# Nanobody variants against Candida albicans flavohemoprotein

The target is the FAD-binding FR-type domain of Candida albicans flavohemoprotein.

Target sequence: RWFKDFKVTRIVQECKDVKSVYFTPVDKDLLPLPKPERGQYLCFRWKLPGEEFEISREYSVSEFPKENEYRISVRHVPGGKISGYIHNNLKVGDILKVAPPAGNFVYD

Starting nanobody, numbered sequentially rather than by an antibody scheme: QLQLVESGGGLVQAGGSLRLSCTASGSASWMGWFRQGPGKEREFVAYIRWSSDSTYYADSVKGRFTISRDNAKNTLYLQMNSLKSEDTAVYYCAAIPPQGNFWDVWGKGTRVTVSS

Structure prediction before any mutation:
Amino acid sequence: RWFKDFKVTRIVQECKDVKSVYFTPVDKDLLPLPKPERGQYLCFRWKLPGEEFEISREYSVSEFPKENEYRISVRHVPGGKISGYIHNNLKVGDILKVAPPAGNFVYD
Amino acid sequence: QLQLVESGGGLVQAGGSLRLSCTASGSASWMGWFRQGPGKEREFVAYIRWSSDSTYYADSVKGRFTISRDNAKNTLYLQMNSLKSEDTAVYYCAAIPPQGNFWDVWGKGTRVTVSS
């Protein structure tokens, strides 16, 4: 399982505590992105400032009309390292590390 | 490792038809066809979700090309009708492996030349 680089193309404040992050593959050979299946998750890996190790999170990928972008929607959780980073630090142009989920039960 | 082998390319006159095949050595979640014309970037043609009949087509081929599959032979097809000179390209079979999400597996391609 290998992480692919995706570039953040747009960040939208949906409400007080939810941001949506849009991202597209750096490697254009990954296009078109397949439409997400019901319950589709992807694995994201983060190297945060001041953290010794990378942190992994799984986020549900939302359906949308374009084949060249995926979207996640993230609620800001007080004290949450990843949700805090996304809400306070992530910028358009930043690189996300994205992989398929490892070993989950939805594969049948 | 999953391998893809295309066949069926050749020379055909405009307005004609050609059927491409792609045999997979193993399972895939999605399979599709891409093409690269002379001096152009590689472009999407069509793909299919292997577990269902969900198909997706590039606008440039919609109504003329049909993607299909044979589960028993583990083979993907592209029926190309009403061929135009603009369809001249090397056609590549590609796959998203099981439990993958990305086009990680590619065939070597088969050449299609459409003459006037």

All structures and binding outcomes here are computed predictions, not measurements.

## Around the target's Pro32 and Pro34

Problem: Step 1 changes the binder by Ser29→Asp/Trp30→Tyr/Asp53→Gly/Gln99→Gly. Trp30 rests on target Pro34 and Gln99 grazes target Pro100, while the other two make no lasting contact. Is this an upgrade over the starting design for predicted binding?

Solution: Yes, it is a predicted upgrade and becomes the baseline. Tyr30 still rests on target Pro34, Gly99 brushes target Pro100, Asn104 and Val106, and binder Pro98 now meets Val106. Glycine may let the loop settle closer, but no single change can take the credit.

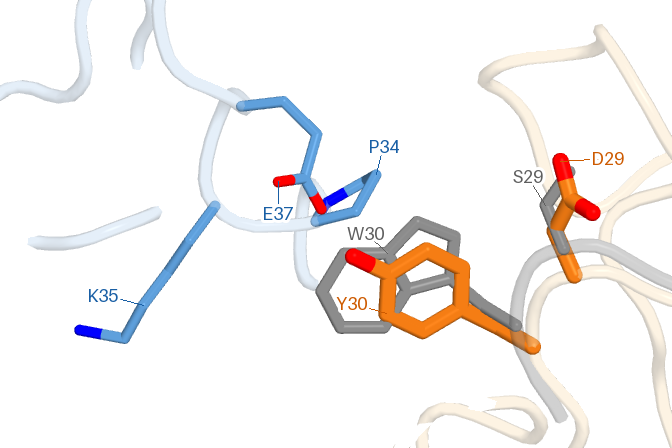
Trp30→Tyr and Ser29→Asp, with old side chains in gray, new ones in orange, and target Pro34, Lys35 and Glu37 in blue. Throughout, dashed lines are the polar contacts of just the one model drawn; the text goes by what most predictions agree on, which may be fewer bonds.

Problem: Step 2, Tyr47→Ser, removes a binder ring that lies against target Pro32. Is predicted binding preserved?

Solution: No, it is predicted to fall sharply, and no reliable complex emerges. Aromatic rings pair well with proline, and serine is probably too small to cover it.

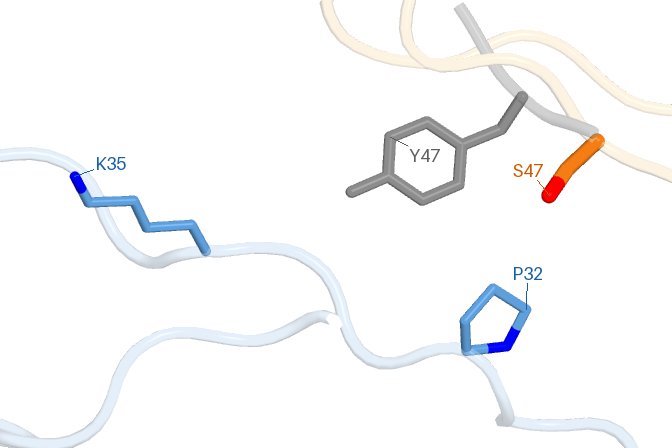
Tyr47→Ser beside target Pro32 and Lys35.

Problem: Step 3, Ile96→Ala, trims a binder side chain that leans on target Pro34. Does it represent an improvement in predicted binding?

Solution: No, it is a large predicted regression, with the binder's placement uncertain. Alanine's lone methyl group likely leaves a gap where isoleucine provides hydrophobic contact.

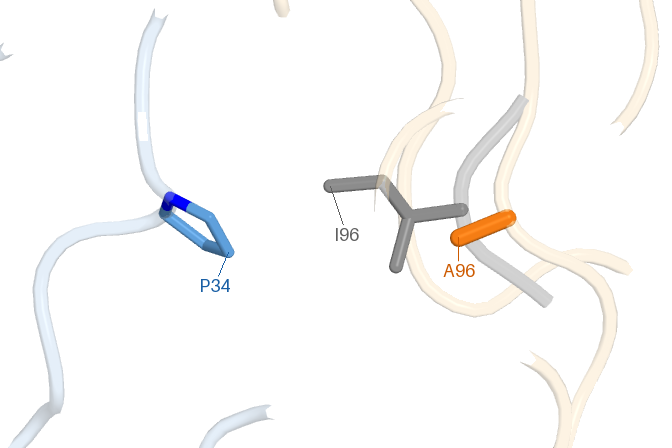
Ile96→Ala beside target Pro34.

## Binder positions 49, 98 and 103

Problem: Step 4 is Tyr47→Asn/Arg49→Asn/Pro98→Glu/Trp103→Glu. Tyr47 touches target Pro32, Arg49 forms a salt bridge with target Glu37, and Pro98 meets target Val106. Trp103 lies against target Leu30 and hydrogen-bonds to the Pro32 backbone. Would ordering this variant be expected to give a better binder?

Solution: No, a far worse binder is predicted, with no dependable bound arrangement. Polar and charged groups probably suit this nonpolar surface poorly, though their separate effects are unknown.

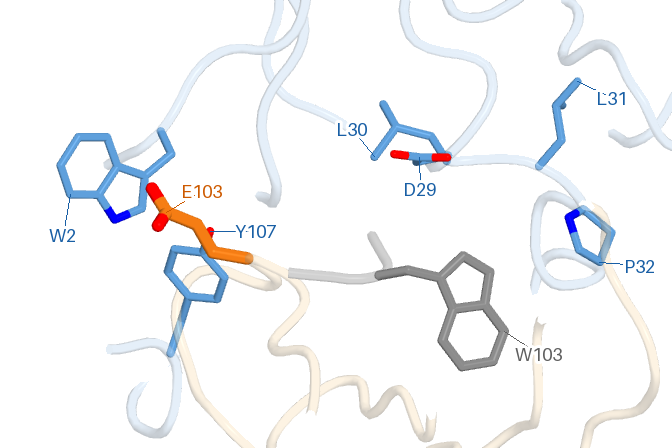
Trp103→Glu, laid onto the baseline pose, with target Trp2, Asp29, Leu30, Leu31, Pro32 and Tyr107.

Problem: Step 5, Pro98→Gln/Trp103→Met, again replaces the residues touching target Val106, Leu30 and the Pro32 backbone. Is the modelled variant a weaker or stronger partner?

Solution: Much weaker, the prediction suggests, and its position is unresolved. Methionine is hydrophobic but lacks tryptophan's broad ring and hydrogen-bond donor. That may matter, although Gln98 could also contribute.

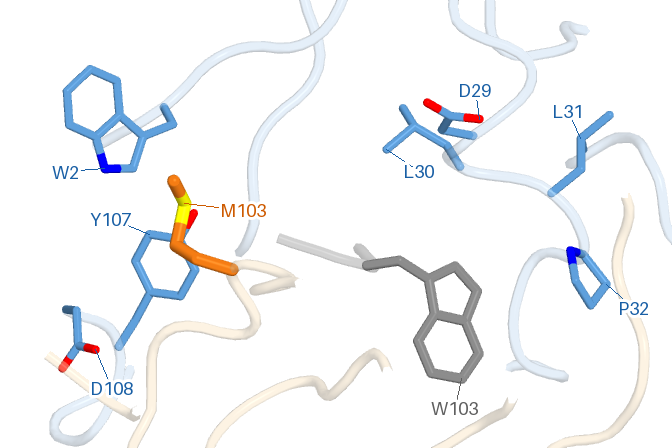
Trp103→Met, laid onto the baseline pose, with target Trp2, Asp29, Leu30, Leu31, Pro32, Tyr107 and Asp108.

Problem: Step 6, Arg49→Ser/Pro98→Glu, replaces the arginine paired with target Glu37 and the proline against target Val106. Which better describes the variant: a stronger predicted binder than the baseline, or a weaker one?

Solution: A stronger predicted binder, so both changes carry forward. Ser49 hydrogen-bonds to target Glu37, Glu98 has no lasting contact, and the pose shifts. Binder Tyr30 gains hydrogen bonds to target Gln40 and the Lys35 backbone, and binder Tyr47 reaches target Pro34. Meanwhile binder Asn101 leaves target Leu42, and target Lys4 loses its contact with binder Phe102 and its salt bridge with binder Asp104. The paired changes may allow a better seating that outweighs the lost charge pairs.

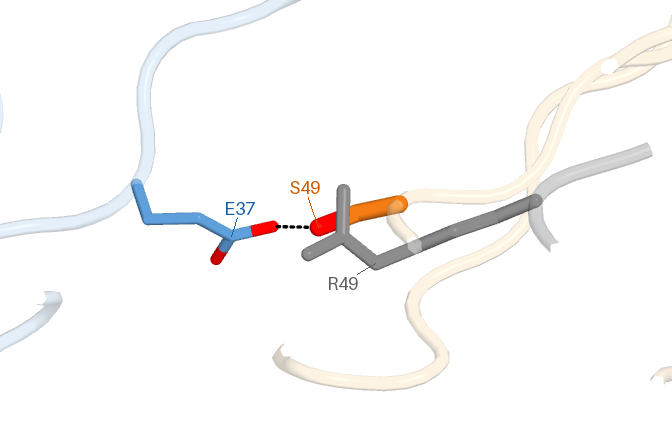
Arg49→Ser beside target Glu37.

## The binder's CDR3 loop

Problem: Step 7 is Phe102→Leu. Phe102 sits among target Phe6, Leu30, Leu33, Pro34, Tyr70, Ala99 and Pro100. Is leucine an upgrade for predicted binding?

Solution: No, it is a large predicted downgrade. Leu102 reaches only target Leu30, Pro34 and Pro100, and binder Ile96 loses touch with Pro100. This hydrophobic pocket seems to need the reach and flat shape of a phenyl ring.

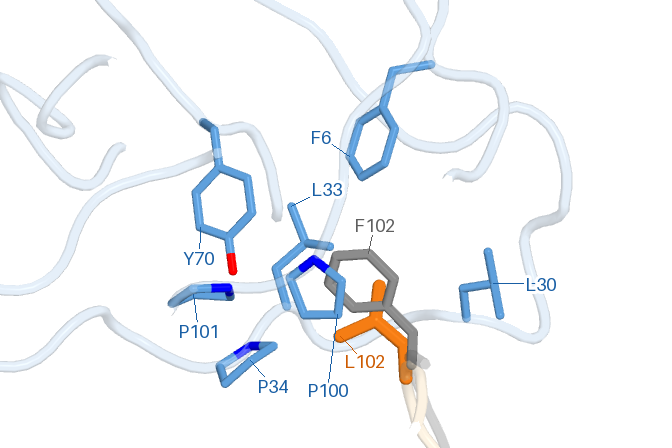
Phe102→Leu among target Phe6, Leu30, Leu33, Pro34, Tyr70 and Pro100.

Problem: Step 8 is Asn101→Pro/Phe102→Leu. Next to the pocket-filling Phe102, Asn101 hydrogen-bonds to the backbone of target Arg1 and Trp2 and touches target Lys4 and Pro100. Is predicted binding preserved?

Solution: No, computed binding is greatly reduced. Pro101 touches only target Trp2, without hydrogen bonds, and the contact losses of step 7 recur. Leucine alone is enough for a large drop, so proline's own cost is unclear.

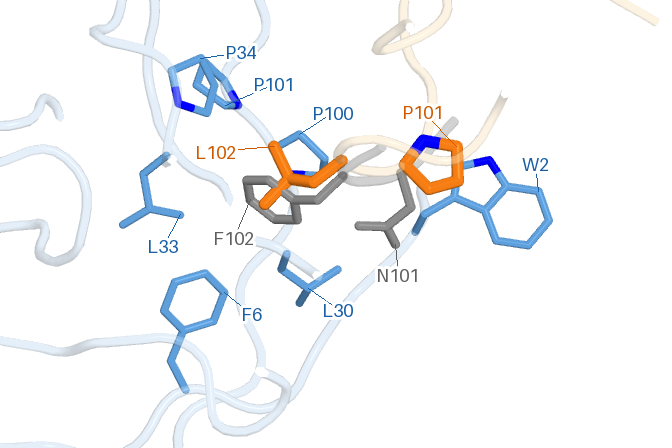
Asn101→Pro/Phe102→Leu with target Trp2, Phe6, Leu30, Pro34 and Pro100.

Problem: Step 9 is Ile96→Arg/Glu98→Pro/Asn101→Thr/Trp103→Tyr. Ile96 touches target Pro34 and Pro100, Glu98 has no steady partner, Asn101 bonds to target Arg1 and Trp2, and Trp103 covers target Leu30 and Pro32. Does the variant improve predicted binding?

Solution: No, it is a large predicted regression. Arg96 keeps target Pro100 and bonds to the target Pro101 backbone but leaves Pro34. Thr101 contacts only target Trp2, Pro98 finds no partner, and Tyr103 retains tryptophan's contacts. Binder Tyr30 loses its hydrogen bonds, and binder Phe102 trades target Leu33 for Lys4. A charge amid the target's prolines may disturb the fit, but the changes cannot be separated here.

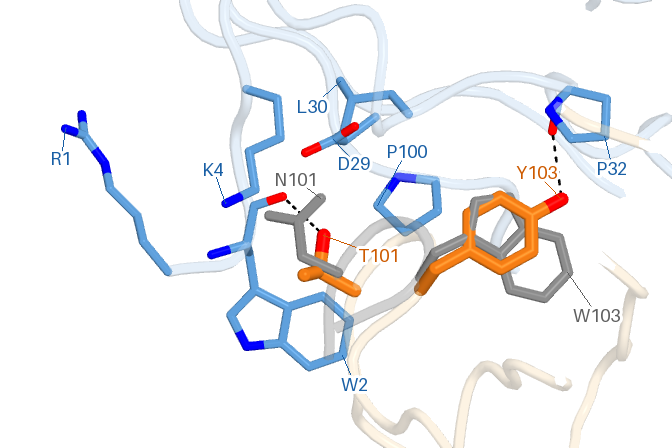
Asn101→Thr and Trp103→Tyr with target Arg1, Trp2, Lys4, Leu30, Pro32 and Pro100.

Problem: Step 10 is Ser52→Tyr/Phe102→Ile. Ser52 hydrogen-bonds to target Glu37, and Phe102 fills the hydrophobic pocket. Would ordering this variant be expected to give a better binder than the baseline?

Solution: No, the prediction is a far worse binder with no trustworthy pose. Branched isoleucine may fill the pocket poorly, as leucine seems to, and tyrosine may be too bulky at position 52.

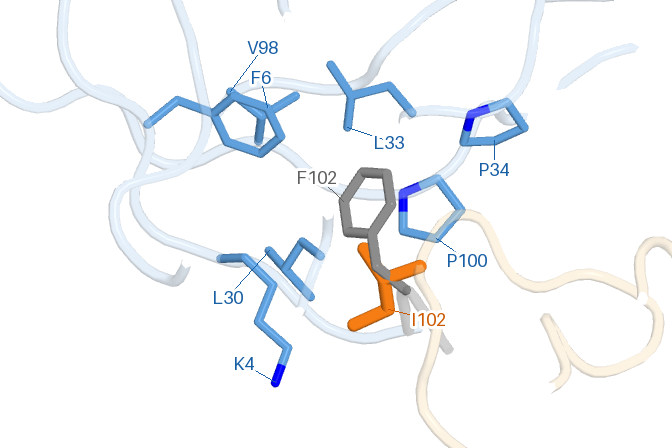
Phe102→Ile with target Lys4, Phe6, Leu30, Leu33, Pro34, Val98 and Pro100.

Problem: Step 11 makes Trp103→Tyr alone. Trp103 covers target Leu30 and Pro32 and bonds to the latter's backbone. Is the modelled variant a weaker or stronger partner?

Solution: Far weaker, by prediction. Tyr103 keeps the same partners and the hydrogen bond, so the contacts do not explain the loss. Tryptophan's larger surface may simply fit better.

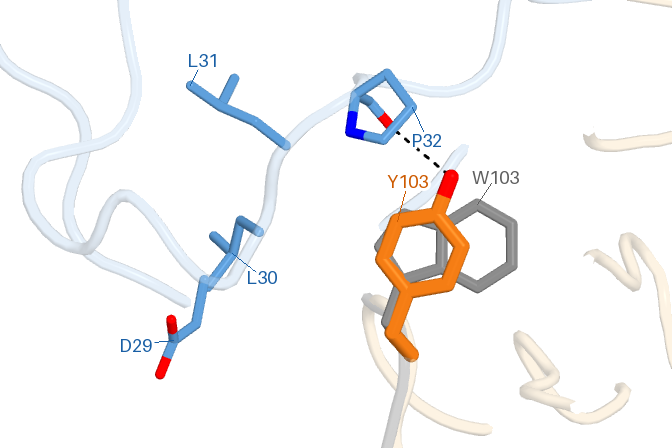
Trp103→Tyr beside target Asp29, Leu30, Leu31 and Pro32.

## Near the target's Lys35, Glu37 and Pro100

Problem: Step 12 is Tyr56→Phe/Gly100→Asp. Binder Tyr56 rests on target Lys35, and binder Gly100 skims target Pro100. Which better describes the variant: a stronger predicted binder than the baseline, or a weaker one?

Solution: A weaker predicted binder. Phe56 has no lasting contact, Asp100 still skims target Pro100, and the pose shifts. The contacts with target Leu42 and Lys4 lost in step 6 return. However, binder Tyr30 and Asn101 lose hydrogen bonds to target Gln40 and Trp2, respectively, and binder Ile96 leaves target Pro100. This seating appears less favorable, and either change could cause it.

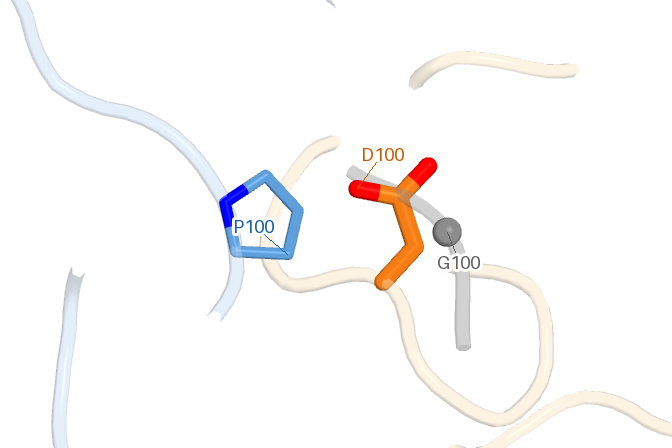
Gly100→Asp beside target Pro100, with the old binder laid onto the new pose.

Problem: Step 13 is Tyr47→Thr/Ser52→Lys/Asn101→Asp/Phe102→Met. Tyr47 covers target Pro32 and Pro34 and bonds to the Lys35 backbone. Ser52 bonds to target Glu37, Asn101 to target Arg1 and Trp2, and Phe102 occupies the pocket. Is this an upgrade for predicted binding?

Solution: No, it is a steep predicted downgrade, without a credible complex. Losing the rings at positions 47 and 102 is a likely cause, given steps 2 and 7. The effects of the new charges are unknown.

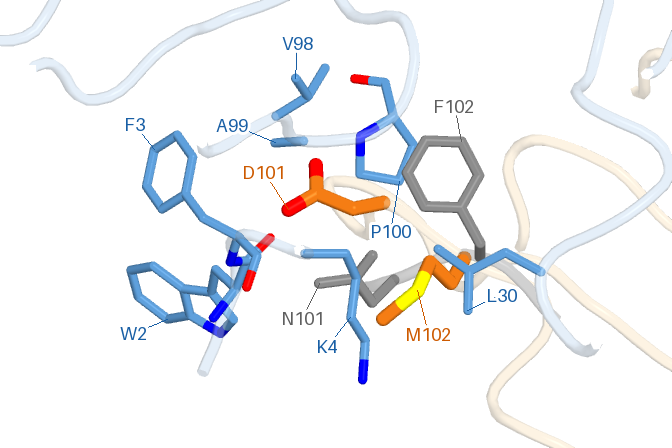
Asn101→Asp and Phe102→Met, laid onto the baseline pose, with target Trp2, Lys4, Leu30, Ala99 and Pro100.

Problem: Step 14 is Tyr30→Phe/Tyr56→Arg/Asn101→His/Phe102→Tyr. Tyr30 touches target Pro34 and bonds to Lys35 and Gln40, while Tyr56 leans on Lys35. Asn101 holds the backbone of target Arg1 and Trp2, and Phe102 fills the pocket. Is predicted binding preserved?

Solution: No, it is predicted to drop heavily, and the binder cannot be placed reliably. Burying a hydroxyl at position 102 could be costly, as could losing one at position 30, but neither effect is isolated.

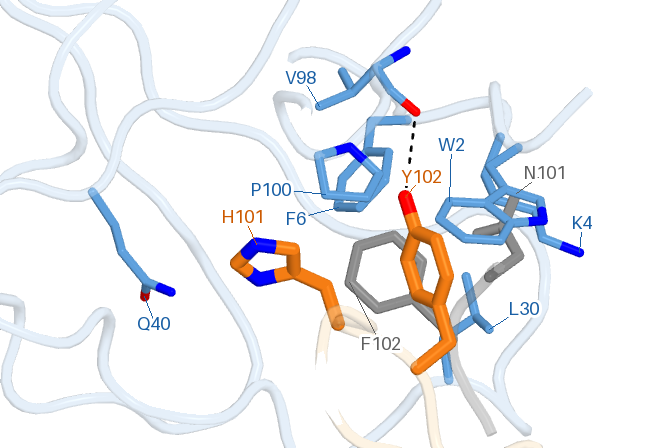
Asn101→His and Phe102→Tyr with target Trp2, Lys4, Phe6, Leu30, Gln40 and Pro100.

Problem: Step 15, Gly100→Ile, adds a side chain where the binder only grazes target Pro100. Does it represent an improvement in predicted binding?

Solution: No, it is a large predicted regression, with no well-defined pose. Glycine may permit a loop shape or close approach that bulky isoleucine prevents. A residue can matter despite making little contact.

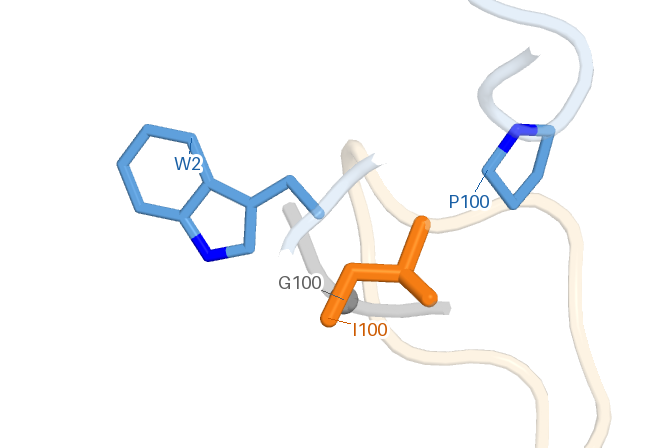
Gly100→Ile, laid onto the baseline pose, with target Trp2 and Pro100.

Problem: Step 16, Tyr30→Trp, restores the starting residue. Tyr30 rests on target Pro34 and hydrogen-bonds to target Gln40 and the Lys35 backbone. Would ordering this variant be expected to give a better binder?

Solution: Yes, a better binder is predicted, and it becomes the baseline. Trp30 gives up those hydrogen bonds but lies against target Pro34, Gln40 and Pro101. Broader packing probably outweighs them. This suggests that step 1 owes its gain to its other changes, although the pose differs there.

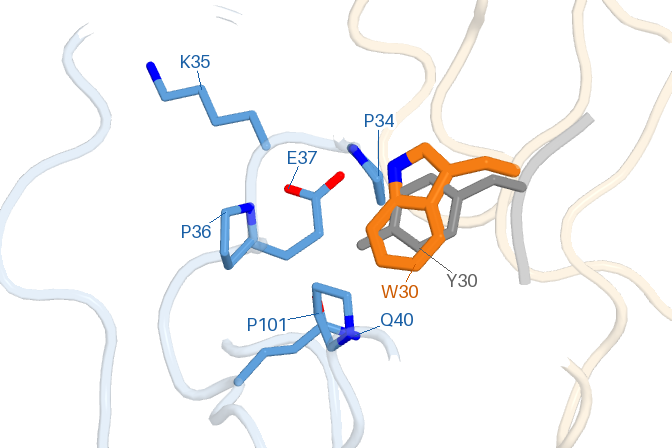
Tyr30→Trp with target Pro34, Lys35, Pro36, Glu37, Gln40 and Pro101.

Problem: Step 17 is Ser52→Asp. Ser52 hydrogen-bonds to target Glu37 and touches target Phe105. Is the modelled variant a weaker or stronger partner?

Solution: Much weaker, according to the prediction. Asp52 makes no lasting contact, and the pose shifts, restoring the contacts with target Leu42 and Lys4 seen in step 12. Binder Trp30 leaves target Pro101, while binder Tyr47 and Ser49 lose hydrogen bonds to target Lys35 and Glu37. Repulsion between the new aspartate and Glu37 is the likely cause.

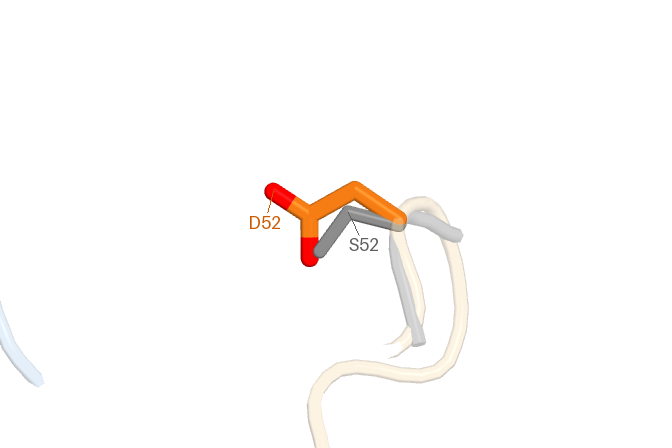
Ser52→Asp, with the old binder laid onto the new pose and no target residue close enough to draw.

## The whole interface

The best design is that of step 16, predicted to bind far better than the start. It carries Ser29→Asp/Arg49→Ser/Asp53→Gly/Pro98→Glu/Gln99→Gly.

Final sequence: QLQLVESGGGLVQAGGSLRLSCTASGSADWMGWFRQGPGKEREFVAYISWSSGSTYYADSVKGRFTISRDNAKNTLYLQMNSLKSEDTAVYYCAAIPEGGNFWDVWGKGTRVTVSS

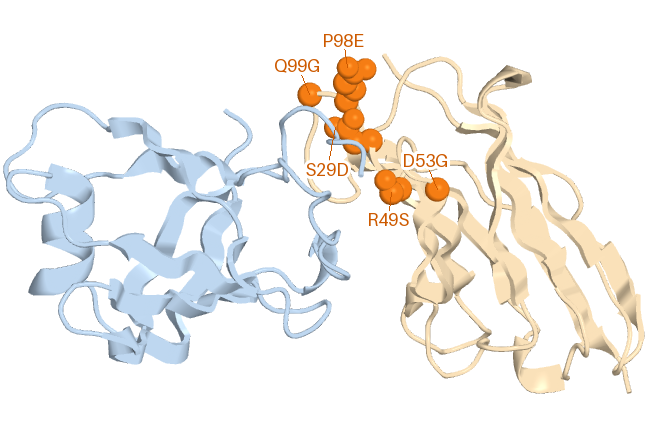
The final complex, with the target in pale blue, the binder in pale orange, and side chains that differ from the start as orange spheres.

The predictions favor a binder that covers the target's proline-rich, nonpolar surface with well-fitted hydrophobic side chains. Binder Phe102 fills the pocket, Trp103 covers target Leu30 and Pro32, Tyr47 spans target Pro32 and Pro34, and Ile96 meets target Pro34 and Pro100. A smaller replacement at each of these binder positions is very costly, even when chemically similar. Binder Phe34 and Phe44 also touch target Pro32 but are untested. At binder position 30, tryptophan outranks tyrosine in the final setting.

Around that core, the favored design offers small, neutral hydrogen-bonding groups: Ser49 and Ser52 to target Glu37, and Asn101 to the backbone of target Trp2. It also keeps Tyr56 against target Lys35 and Gly100 in its loop, though positions 49, 56 and 101 are only varied alongside others. The predictions argue against a negative charge at binder position 52, bulk at position 100, and preserving salt bridges at the expense of the overall fit.